Researcher: The target is a fucolectin-7-like protein from oysters (Ostreidae), possibly just one domain of it: MISIYNPSYQHASNAVDDVTVCTDGLSTAHTKREFSPWIKIDLQDVFDVAEVLAYNRQDAFGLRLHDLLITVDGNHCGFFKGPAARGDRILFLCPSGSVGRYVKLMIQSAEGEEDILCVCELQVYVQLSEGSGWGIEKM

The starting design is an 87-residue minibinder: MLIFLFEDGRWRVYDVDRDEDREITFAEMLRILVRIASEESSRRYPPRIRLRIRQSAGSQVFHLTLGDRSVDIRKDLRTGRVTITIR

A model of the two together, with the target as the first chain:
């Protein structure tokens, strides 16, 4: 078993496993109640982000997922109006060339309102390009 | 041949052929693994490499696939612990 200690995450989640079946707040990543809550995912390096797939919680609080904005290093990837149904799988197709290290999920709260951002799992699909350090060029 | 070592919170790579080692970052380790997996694939180029990053509340998994082989690098987000599984 190889281990690394990494204390740097700004929005650490309360959930402790990556199972795709989420039934309550104990098994989901969520924020506190706040205006326009967000979660930021560090991909550990710069990638060309093609798709983001968000898995919603499967309990009655699934409707908390609405007006969800996805950005890659501050640039628009996609938007989901919602509210989501329980267990929804929401696919975001980022524009071509969405290169970045941080994928941010944010609920765009209405004026004067607070929300709770809850996701069960996020899957990020990246493209490995020639010359980017993530692909191998053959001669 | 490369050997990856984790000691005292730091990653090192040992190049057996050159008898050299050096400290590397997590991101650099990922790049090396992608390169190795690509070089082990078919002699046809470019190799079909897919990288998927799964993020849940407690973990982040880098799932690298190359043909019939895969490498999973799981990072426990609470402790920072990393585990590597090669299939």
């Amino acid at each position: 078993m190889i281990s690394i200690y990494n204390p740097s995450y700004q929005h650490a989640s309360n959930a402790v496993d990556d199972v795709t079946v989420c039934t309550d707040g104990l098994s989901t990543a969520h924020t506190k109640r706040e205006f326009s809550p967000w979660i930021k995912i560090d991909l550990q390096d710069v990638f060309d982000v093609a798709e983001v797939l968000a898995y919603n919680r499967q309990d009655a609080f699934g409707l908390r997922l609405h007006d969800l904005l996805i950005t890659v290093d501050g640039n628009h990837c996609g938007f989901f109006k919602g509210p989501a149904a329980r267990g929804d799988r929401i696919l975001f197709l980022c524009p071509s060339g969405s290169v970045g290290r941080y994928v941010k999920l944010m609920i765009q709260s209405a004026e004067g309102e607070e929300d709770i951002l809850c996701v069960c799992e996020l899957q990020v699909y990246v493209q490995l390009s020639e010359g980017s350090g993530w692909g191998i060029e053959k001669m | 041949m490369l050997i990856f070592l984790f000691e005292d919170g730091r990653w090192r790579v040992y190049d057996v052929d050159r008898d050299e080692d050096r400290e590397i970052t997590f991101a650099e380790m990922l790049r090396i693994l992608v390169r190795i997996a690509s070089e082990e694939s078919s002699r046809r180029y470019p190799p079909r490499i897919r990288l998927r990053i799964r993020q849940s509340a407690g973990s982040q998994v880098f799932h690298l696939t190359l043909g019939d082989r895969s490498v999973d690098i799981r990072k426990d987000l609470r402790t920072g612990r990393v585990t590597i599984t090669i299939r």

Where do they meet?

Modeller: In the model, binder strand 4 pairs with a target strand through backbone hydrogen bonds to Leu122, Val124 and Val126. Binder helix 1 and strand 5 lie against the target's Asp42 to Asp45 segment, and the helix also reaches target Trp134 and Ile136. All structures and outcomes here are computed, and none is a laboratory measurement. Each variant carries substitutions in the binder and is compared with the parent, the best design so far.

Researcher: Does Arg54Tyr leave binding unchanged?

Modeller: No, predicted binding goes down. Binder Arg54, on strand 4, forms a salt bridge with target Glu121 and rests against Gln123. With tyrosine the model finds no reliable pose, plausibly because a neutral ring cannot replace that charge pairing. The starting design remains the parent.

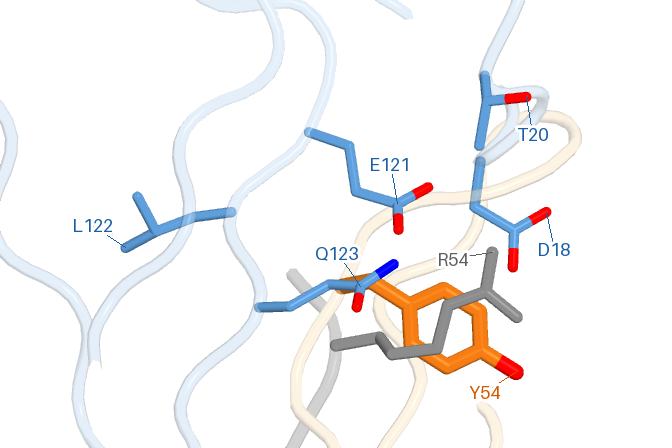
Arg54Tyr on the parent's pose near target Glu121 and Gln123, with the old side chain gray, the new one orange and target residues blue. Each close-up shows one of several predicted models, with close polar atoms joined by dashes; only those that persist from model to model count as bonds in the text.

Researcher: Which direction does binding move with Ser38Trp + Ile53Tyr?

Modeller: Downward, in the prediction, and the placement becomes uncertain. Binder Ser38 touches target Ile136, while binder Ile53 sits against target Leu43 and Phe47. Both replacements are bulky aromatics, so either could crowd the interface.

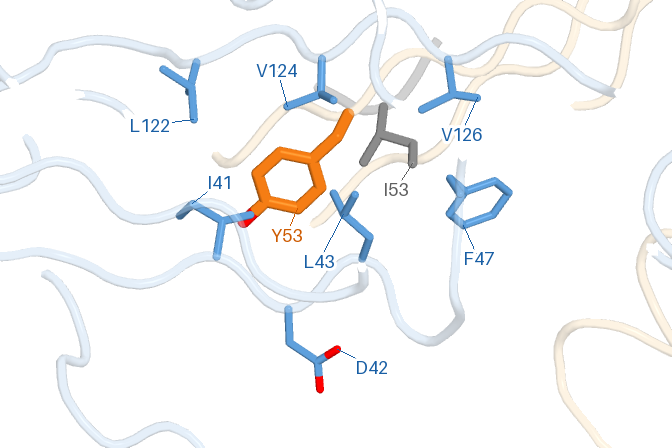
Ile53Tyr on the parent's pose, near target Leu43, Phe47 and Val124.

Researcher: What does Arg35Val + Ser38Ile + Gln60His do to affinity?

Modeller: Lowers it, the model predicts, with no dependable pose. The two helix residues lie by target Ile136, Arg35 only grazing it. Binder Gln60 hydrogen-bonds to target Gln44 and the backbone of Asp42. Histidine may not reproduce those bonds, though its effect is not isolated.

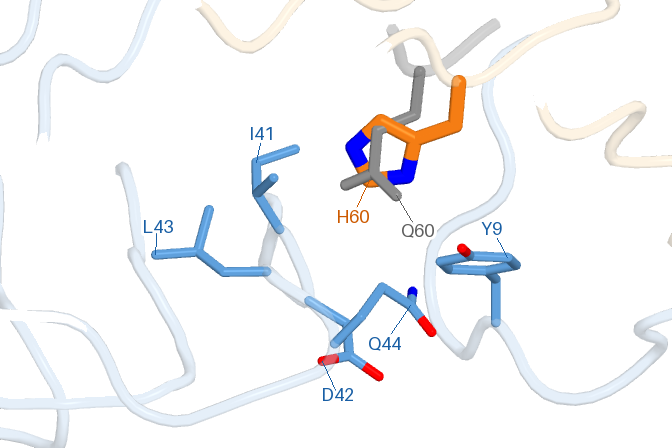
Gln60His on the parent's pose, near target Asp42 and Gln44.

Researcher: Does Phe26Leu + Val34Ala + Lys75Ala leave binding unchanged?

Modeller: No, computed binding falls, and the binder has no settled position. In the parent, Phe26 leans on target Gln44, Val34 meets target Trp134, and Lys75 brushes target Gln44. All three side chains shrink, which may leave the surfaces less well fitted.

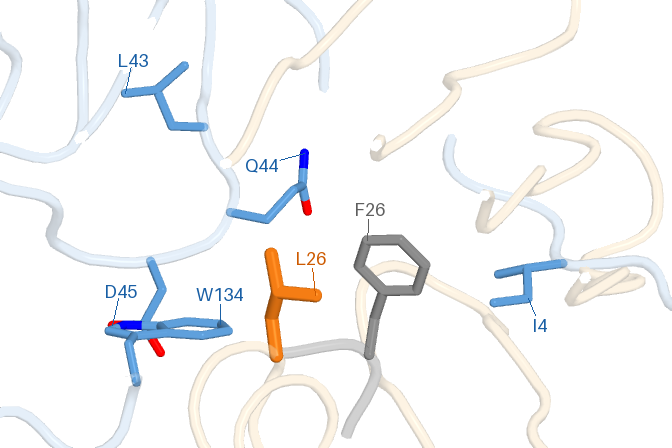
Phe26Leu on the parent's pose, near target Gln44 and Asp45.

Researcher: Which way does binding move with Ala27Leu + Ile53Met + Phe62Arg?

Modeller: The prediction moves downward, without a trustworthy pose. Binder Ala27 touches target Asp45, and binder Ile53 and Phe62 both contact target Leu43. Arginine could put a charge beside that hydrophobic residue, but the other two substitutions may also contribute.

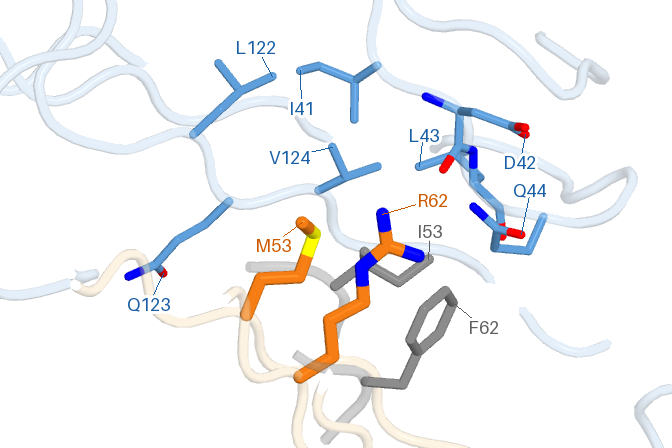
Ile53Met and Phe62Arg on the parent's pose, near target Leu43 and Gln44.

Researcher: What does Arg52Leu + Ala57Gly do to affinity?

Modeller: Raises the predicted affinity, so this variant becomes the parent. Binder Leu52 lies against target Gln123 and Tyr125, as the arginine did, and a compact hydrophobic side chain may suit the tyrosine ring better. In the binder's loop, Ala57 grazed target Thr28 and Ala29, whereas Gly57 grazes Ser27. The pose also shifts, and neither substitution can take the credit alone.

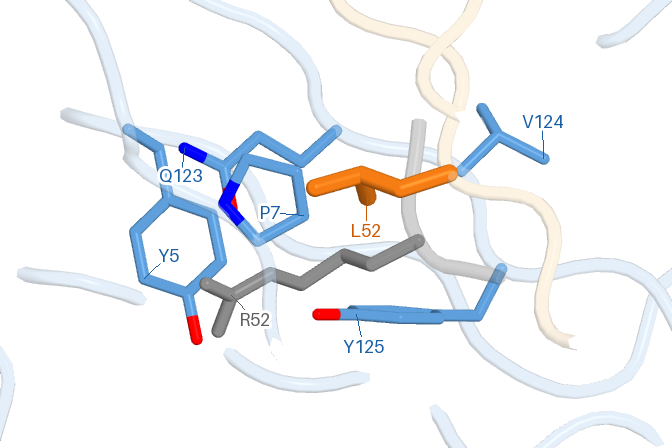
Arg52Leu beside target Gln123 and Tyr125.

Researcher: Does Arg31Leu + Leu52Gln + Gln60Leu leave binding unchanged?

Modeller: No, modelled binding drops sharply, and no clear pose emerges. Binder Arg31 hydrogen-bonds to the backbone of target Ser132 and lies along Gly133 and Trp134. Leucine side chains can make neither that bond nor those of binder Gln60, while glutamine at 52 offers a more polar partner to target Tyr125. Any of these could matter.

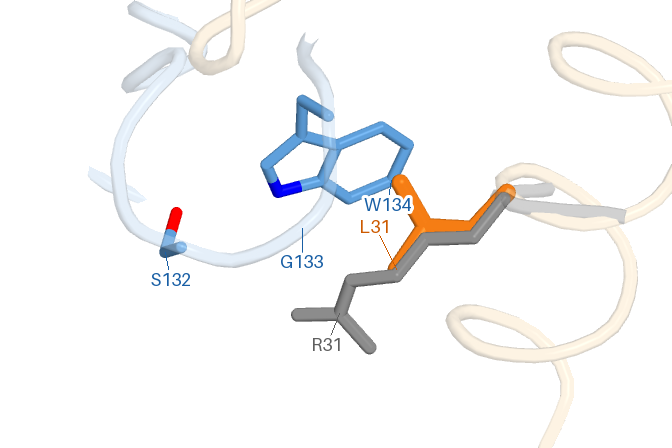
Arg31Leu on the parent's pose, near target Ser132, Gly133 and Trp134.

Researcher: Which direction does binding move with Leu30Trp + Arg54Leu?

Modeller: Steeply downward, by prediction, with the docking left in doubt. Binder Leu30 fits against target Phe47 and Trp134, where tryptophan may be too large. Leucine at 54 also gives up the salt bridge to target Glu121.

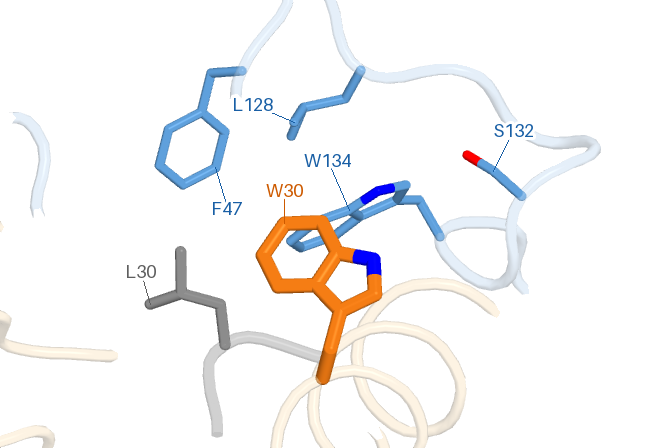
Leu30Trp on the parent's pose, near target Phe47 and Trp134.

Researcher: What does Leu52Arg + Lys75Ala do to affinity?

Modeller: Lowers the computed affinity, and the binder adopts a different pose. The restored Arg52 forms a salt bridge with target Glu121 and keeps Gln123, but loses Tyr125. Binder Lys75, which hydrogen-bonds to target Gln44 in this parent, gives way to an alanine with no lasting contact. The new salt bridge apparently does not make up for what is lost.

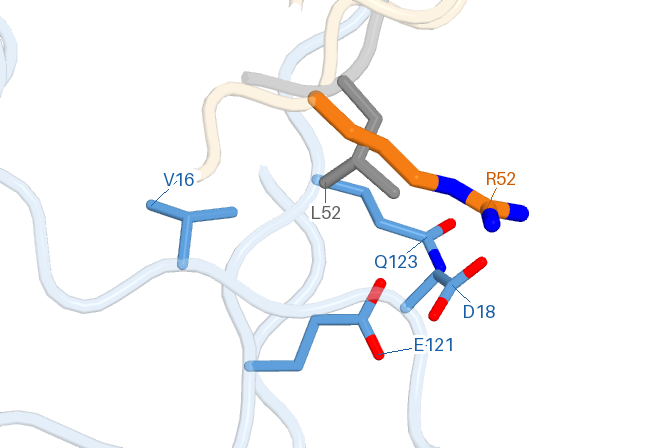
Leu52Arg near target Glu121 and Gln123, with the parent laid onto the variant's pose.

Researcher: Does Phe26Val + Gly67His leave binding unchanged?

Modeller: No, predicted binding falls a long way, and the pose is unreliable. Binder Phe26 now spans target Gln44, Asp45 and Phe47, a surface valine is probably too short to cover. Binder Gly67 has no steady contact with the target, but replacing a loop glycine could strain the binder itself.

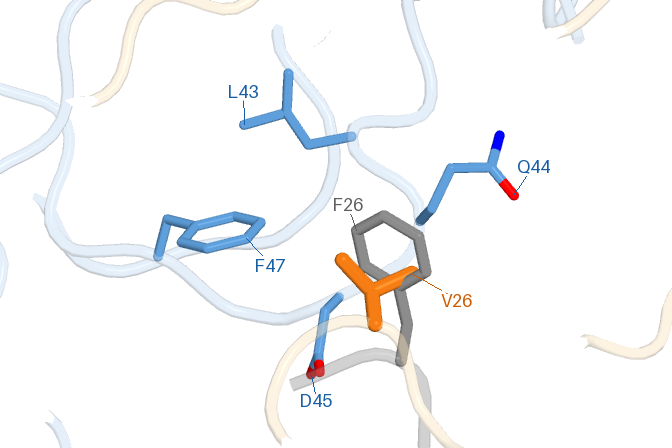
Phe26Val near target Gln44, Asp45 and Phe47.

Researcher: Which way does binding move with Ala27Phe?

Modeller: Far downward in the model, which cannot place the binder with confidence. Binder Ala27 sits against target Asp45 and hydrogen-bonds to it through its own backbone. A rigid, nonpolar ring beside that carboxylate may obstruct the close approach the bond needs.

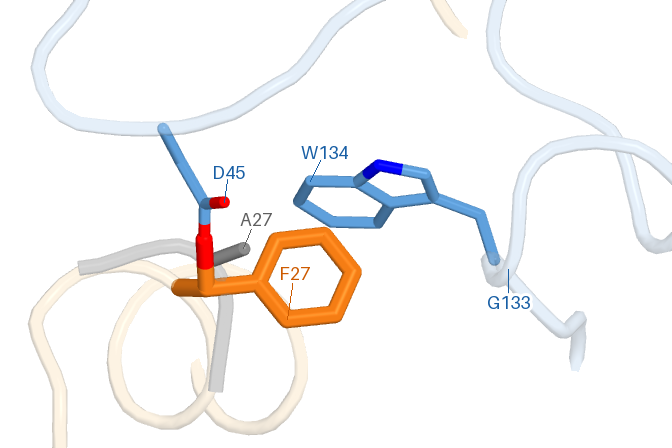
Ala27Phe near target Asp45 and Trp134.

Researcher: What does Ala27Asn + Ile49Met + Leu64Met do to affinity?

Modeller: Lowers the expected affinity greatly, leaving no convincing pose. Besides the Ala27 contact with target Asp45, the parent has Ile49 against target Leu128 and Ile136, and Leu64 just reaching Leu128. The methionines stay hydrophobic and asparagine can hydrogen-bond, so these contacts offer no clear explanation.

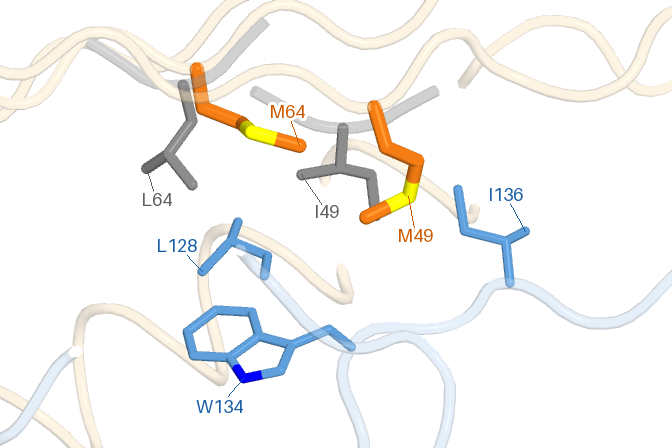
Ile49Met and Leu64Met on the parent's pose, near target Leu128, Trp134 and Ile136.

Researcher: Does Phe26Met + Arg31Tyr leave binding unchanged?

Modeller: No, computed binding is much weaker, with no secure placement. The binder's helix loses both the ring covering target Gln44, Asp45 and Phe47 and the arginine that bonds to target Ser132. Shape may matter here as well as hydrophobicity, though the two effects cannot be separated.

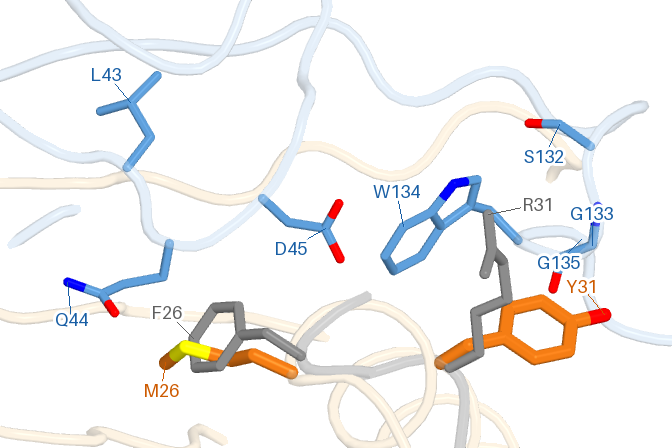
Phe26Met and Arg31Tyr on the parent's pose, near target Gln44, Asp45, Ser132 and Trp134.

Researcher: Which direction does binding move with Leu30Thr + Ile49Glu + Leu52Phe?

Modeller: Sharply downward, as predicted, and the pose is unresolved. Threonine offers target Phe47 and Trp134 less hydrophobic surface, and glutamate brings a charge toward target Leu128 and Ile136. Either could be costly, so this says little about phenylalanine beside target Tyr125.

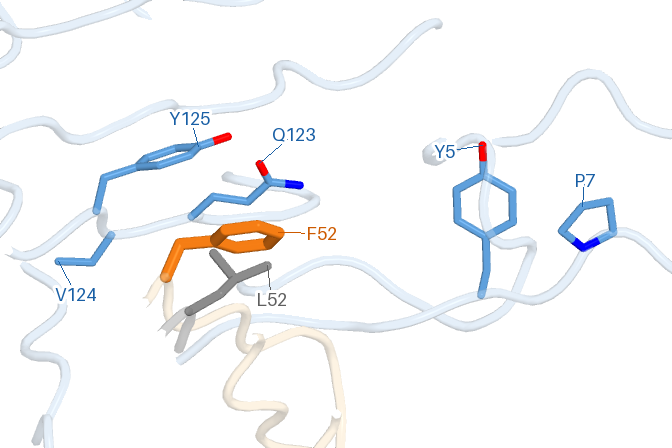
Leu52Phe beside target Gln123 and Tyr125.

Researcher: What does Ile53Asn do to affinity?

Modeller: Cuts the predicted affinity heavily, and no reliable pose remains. Binder Ile53 contacts target Leu43 while its backbone pairs with target Val124. Asparagine is polar and less suited to a strand, so it probably harms both the packing and the pairing. With the earlier tyrosine and methionine variants, this suggests a preference for a branched hydrophobic side chain.

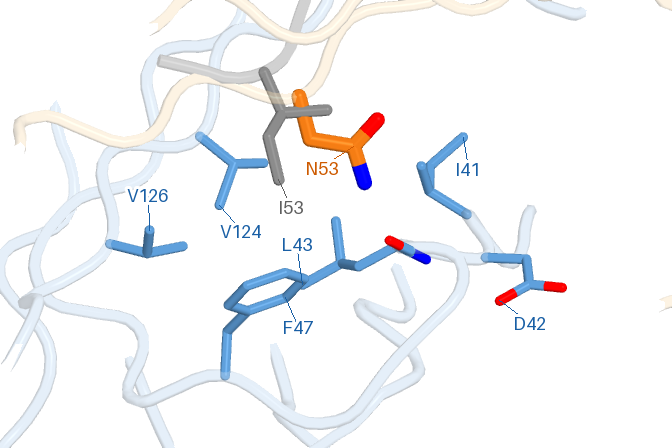
Ile53Asn on the parent's pose, near target Leu43 and Val124.

Researcher: Does Arg31Ile + Arg54Leu + Ser56Ile leave binding unchanged?

Modeller: No, modelled binding drops steeply, and the arrangement is uncertain. The side chains that bond to target Ser132 and Glu121 both go, and binder Ser56, also against Glu121, turns hydrophobic. That likely leaves the target's carboxylate poorly partnered, consistent with the other replacements of Arg54.

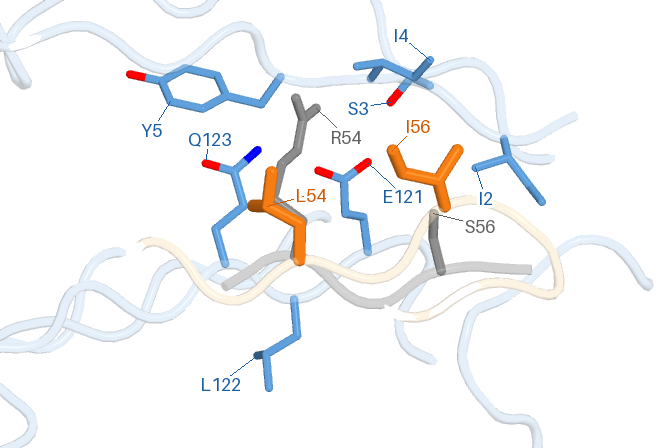
Arg54Leu and Ser56Ile on the parent's pose, near target Glu121 and Gln123.

Researcher: Which way does binding move with Arg44Ala?

Modeller: Upward, in the prediction, and this variant is the new parent. Binder Arg44, in a loop, touches target Met139 and hydrogen-bonds to its backbone, whereas alanine makes no steady contact. Losing contacts does not explain a gain. Perhaps holding the target's flexible-looking terminus costs more than it returns.

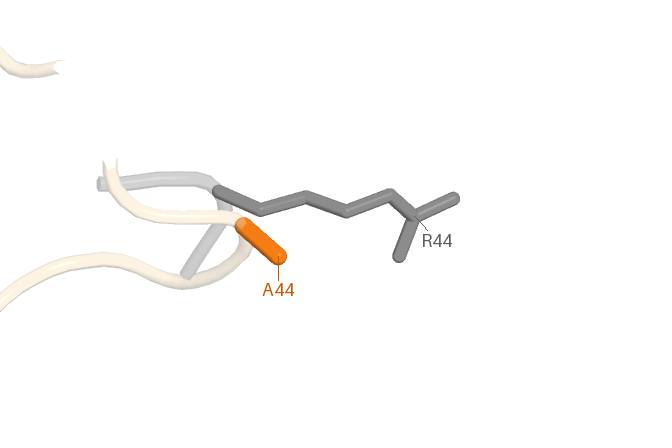
Arg44Ala with the parent laid onto the variant's pose, and no target residue near enough to be drawn.

Researcher: What does Ser41Ala + Leu52Trp + Ser56Thr do to affinity?

Modeller: Lowers the computed affinity a great deal, with no credible pose. Binder Ser41 has no regular contact with the target. Tryptophan may overfill the space by target Gln123 and Tyr125, and threonine's extra methyl could disturb a position where serine now hydrogen-bonds to target Asp24 and touches Glu121.

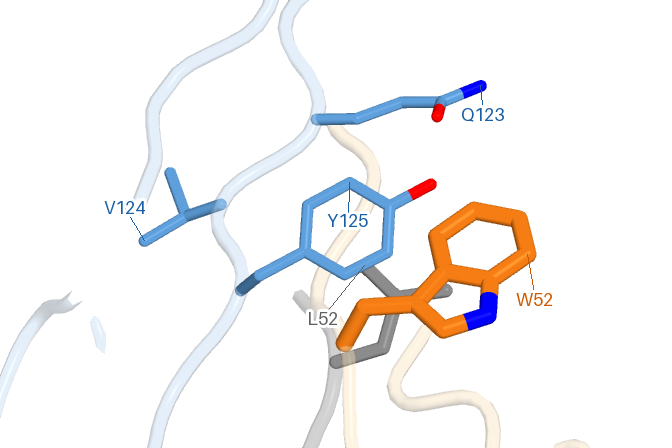
Leu52Trp beside target Gln123 and Tyr125.

Researcher: Does Ala27Lys + Arg48Gln + Lys75Leu leave binding unchanged?

Modeller: No, predicted binding goes up greatly, and all three substitutions are carried forward. Binder Lys27 keeps the backbone hydrogen bond and packing with target Asp45, adds contacts with Phe47 and Trp134, and hydrogen-bonds to the backbone of Val46. Its flexible chain and polar tip may fit where phenylalanine's ring does not. Binder position 48 has no steady contact before or after, and Leu75 only skims target Gln44, giving up lysine's hydrogen bond.

Elsewhere, binder Trp11 gains a hydrogen bond and packing with target Gln44, binder Ile49 trades target Ile136 for Trp134, and binder Phe62 loses target Leu43. Lys27 is a plausible contributor, but no variant isolates it.

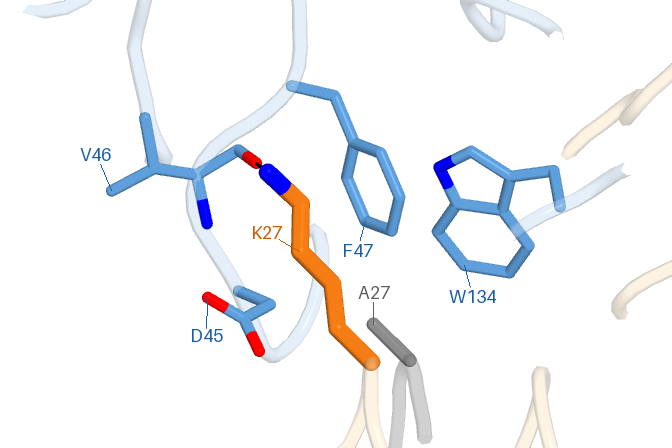
Ala27Lys near target Asp45, Val46, Phe47 and Trp134.

Researcher: Which design is best overall?

Modeller: That last variant, which carries Ala27Lys + Arg44Ala + Arg48Gln + Arg52Leu + Ala57Gly + Lys75Leu. It is predicted to bind far better than the start, with a confidently modelled interface.

Its sequence is: MLIFLFEDGRWRVYDVDRDEDREITFKEMLRILVRIASEESSRAYPPQIRLLIRQSGGSQVFHLTLGDRSVDIRLDLRTGRVTITIR

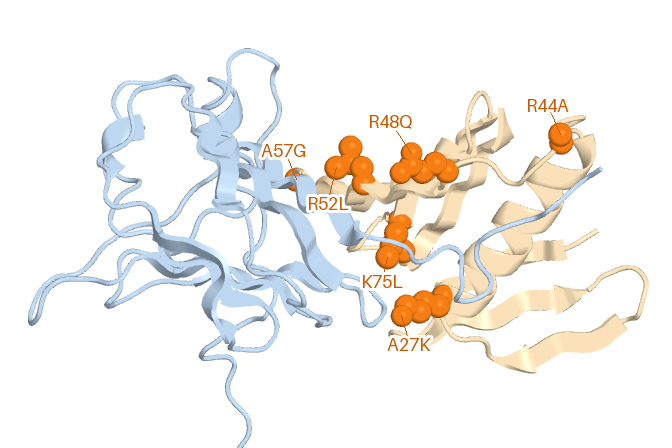
The final complex, with the target pale blue, the binder pale orange and side chains that differ from the start as orange spheres.

Researcher: What does this target want from a binder?

Modeller: The predictions favor a strand whose residues 51, 53 and 55 pair backbone to backbone with target Val126, Val124 and Leu122. Along it, they favor hydrophobic Ile49 and Leu51 by target Leu128, Leu52 against target Tyr125, Ile53 against target Leu43, and positively charged Arg54 with a small, polar Ser56 by target Glu121.

On the binder's helix, the favored set is aromatic Phe26 over target Gln44, Asp45 and Phe47, long and flexible Lys27 reaching the backbone of target Val46, medium-sized Leu30 against target Phe47 and Trp134, and Arg31 along that tryptophan. Binder Gln60 and Trp11 supply hydrogen bonds to target Gln44, with binder Phe62 packed alongside.

The clearest things to avoid, each seen alone, are tyrosine in place of the charge at 54, polar asparagine at 53 and a phenylalanine ring at 27. Smaller side chains at 26, tryptophan at 30 or 52 and a negative charge at 49 also look unfavorable, though only in combinations. Not every hydrogen bond needs keeping, since the predictions favor a design without those made by the binder's Arg44 and Lys75.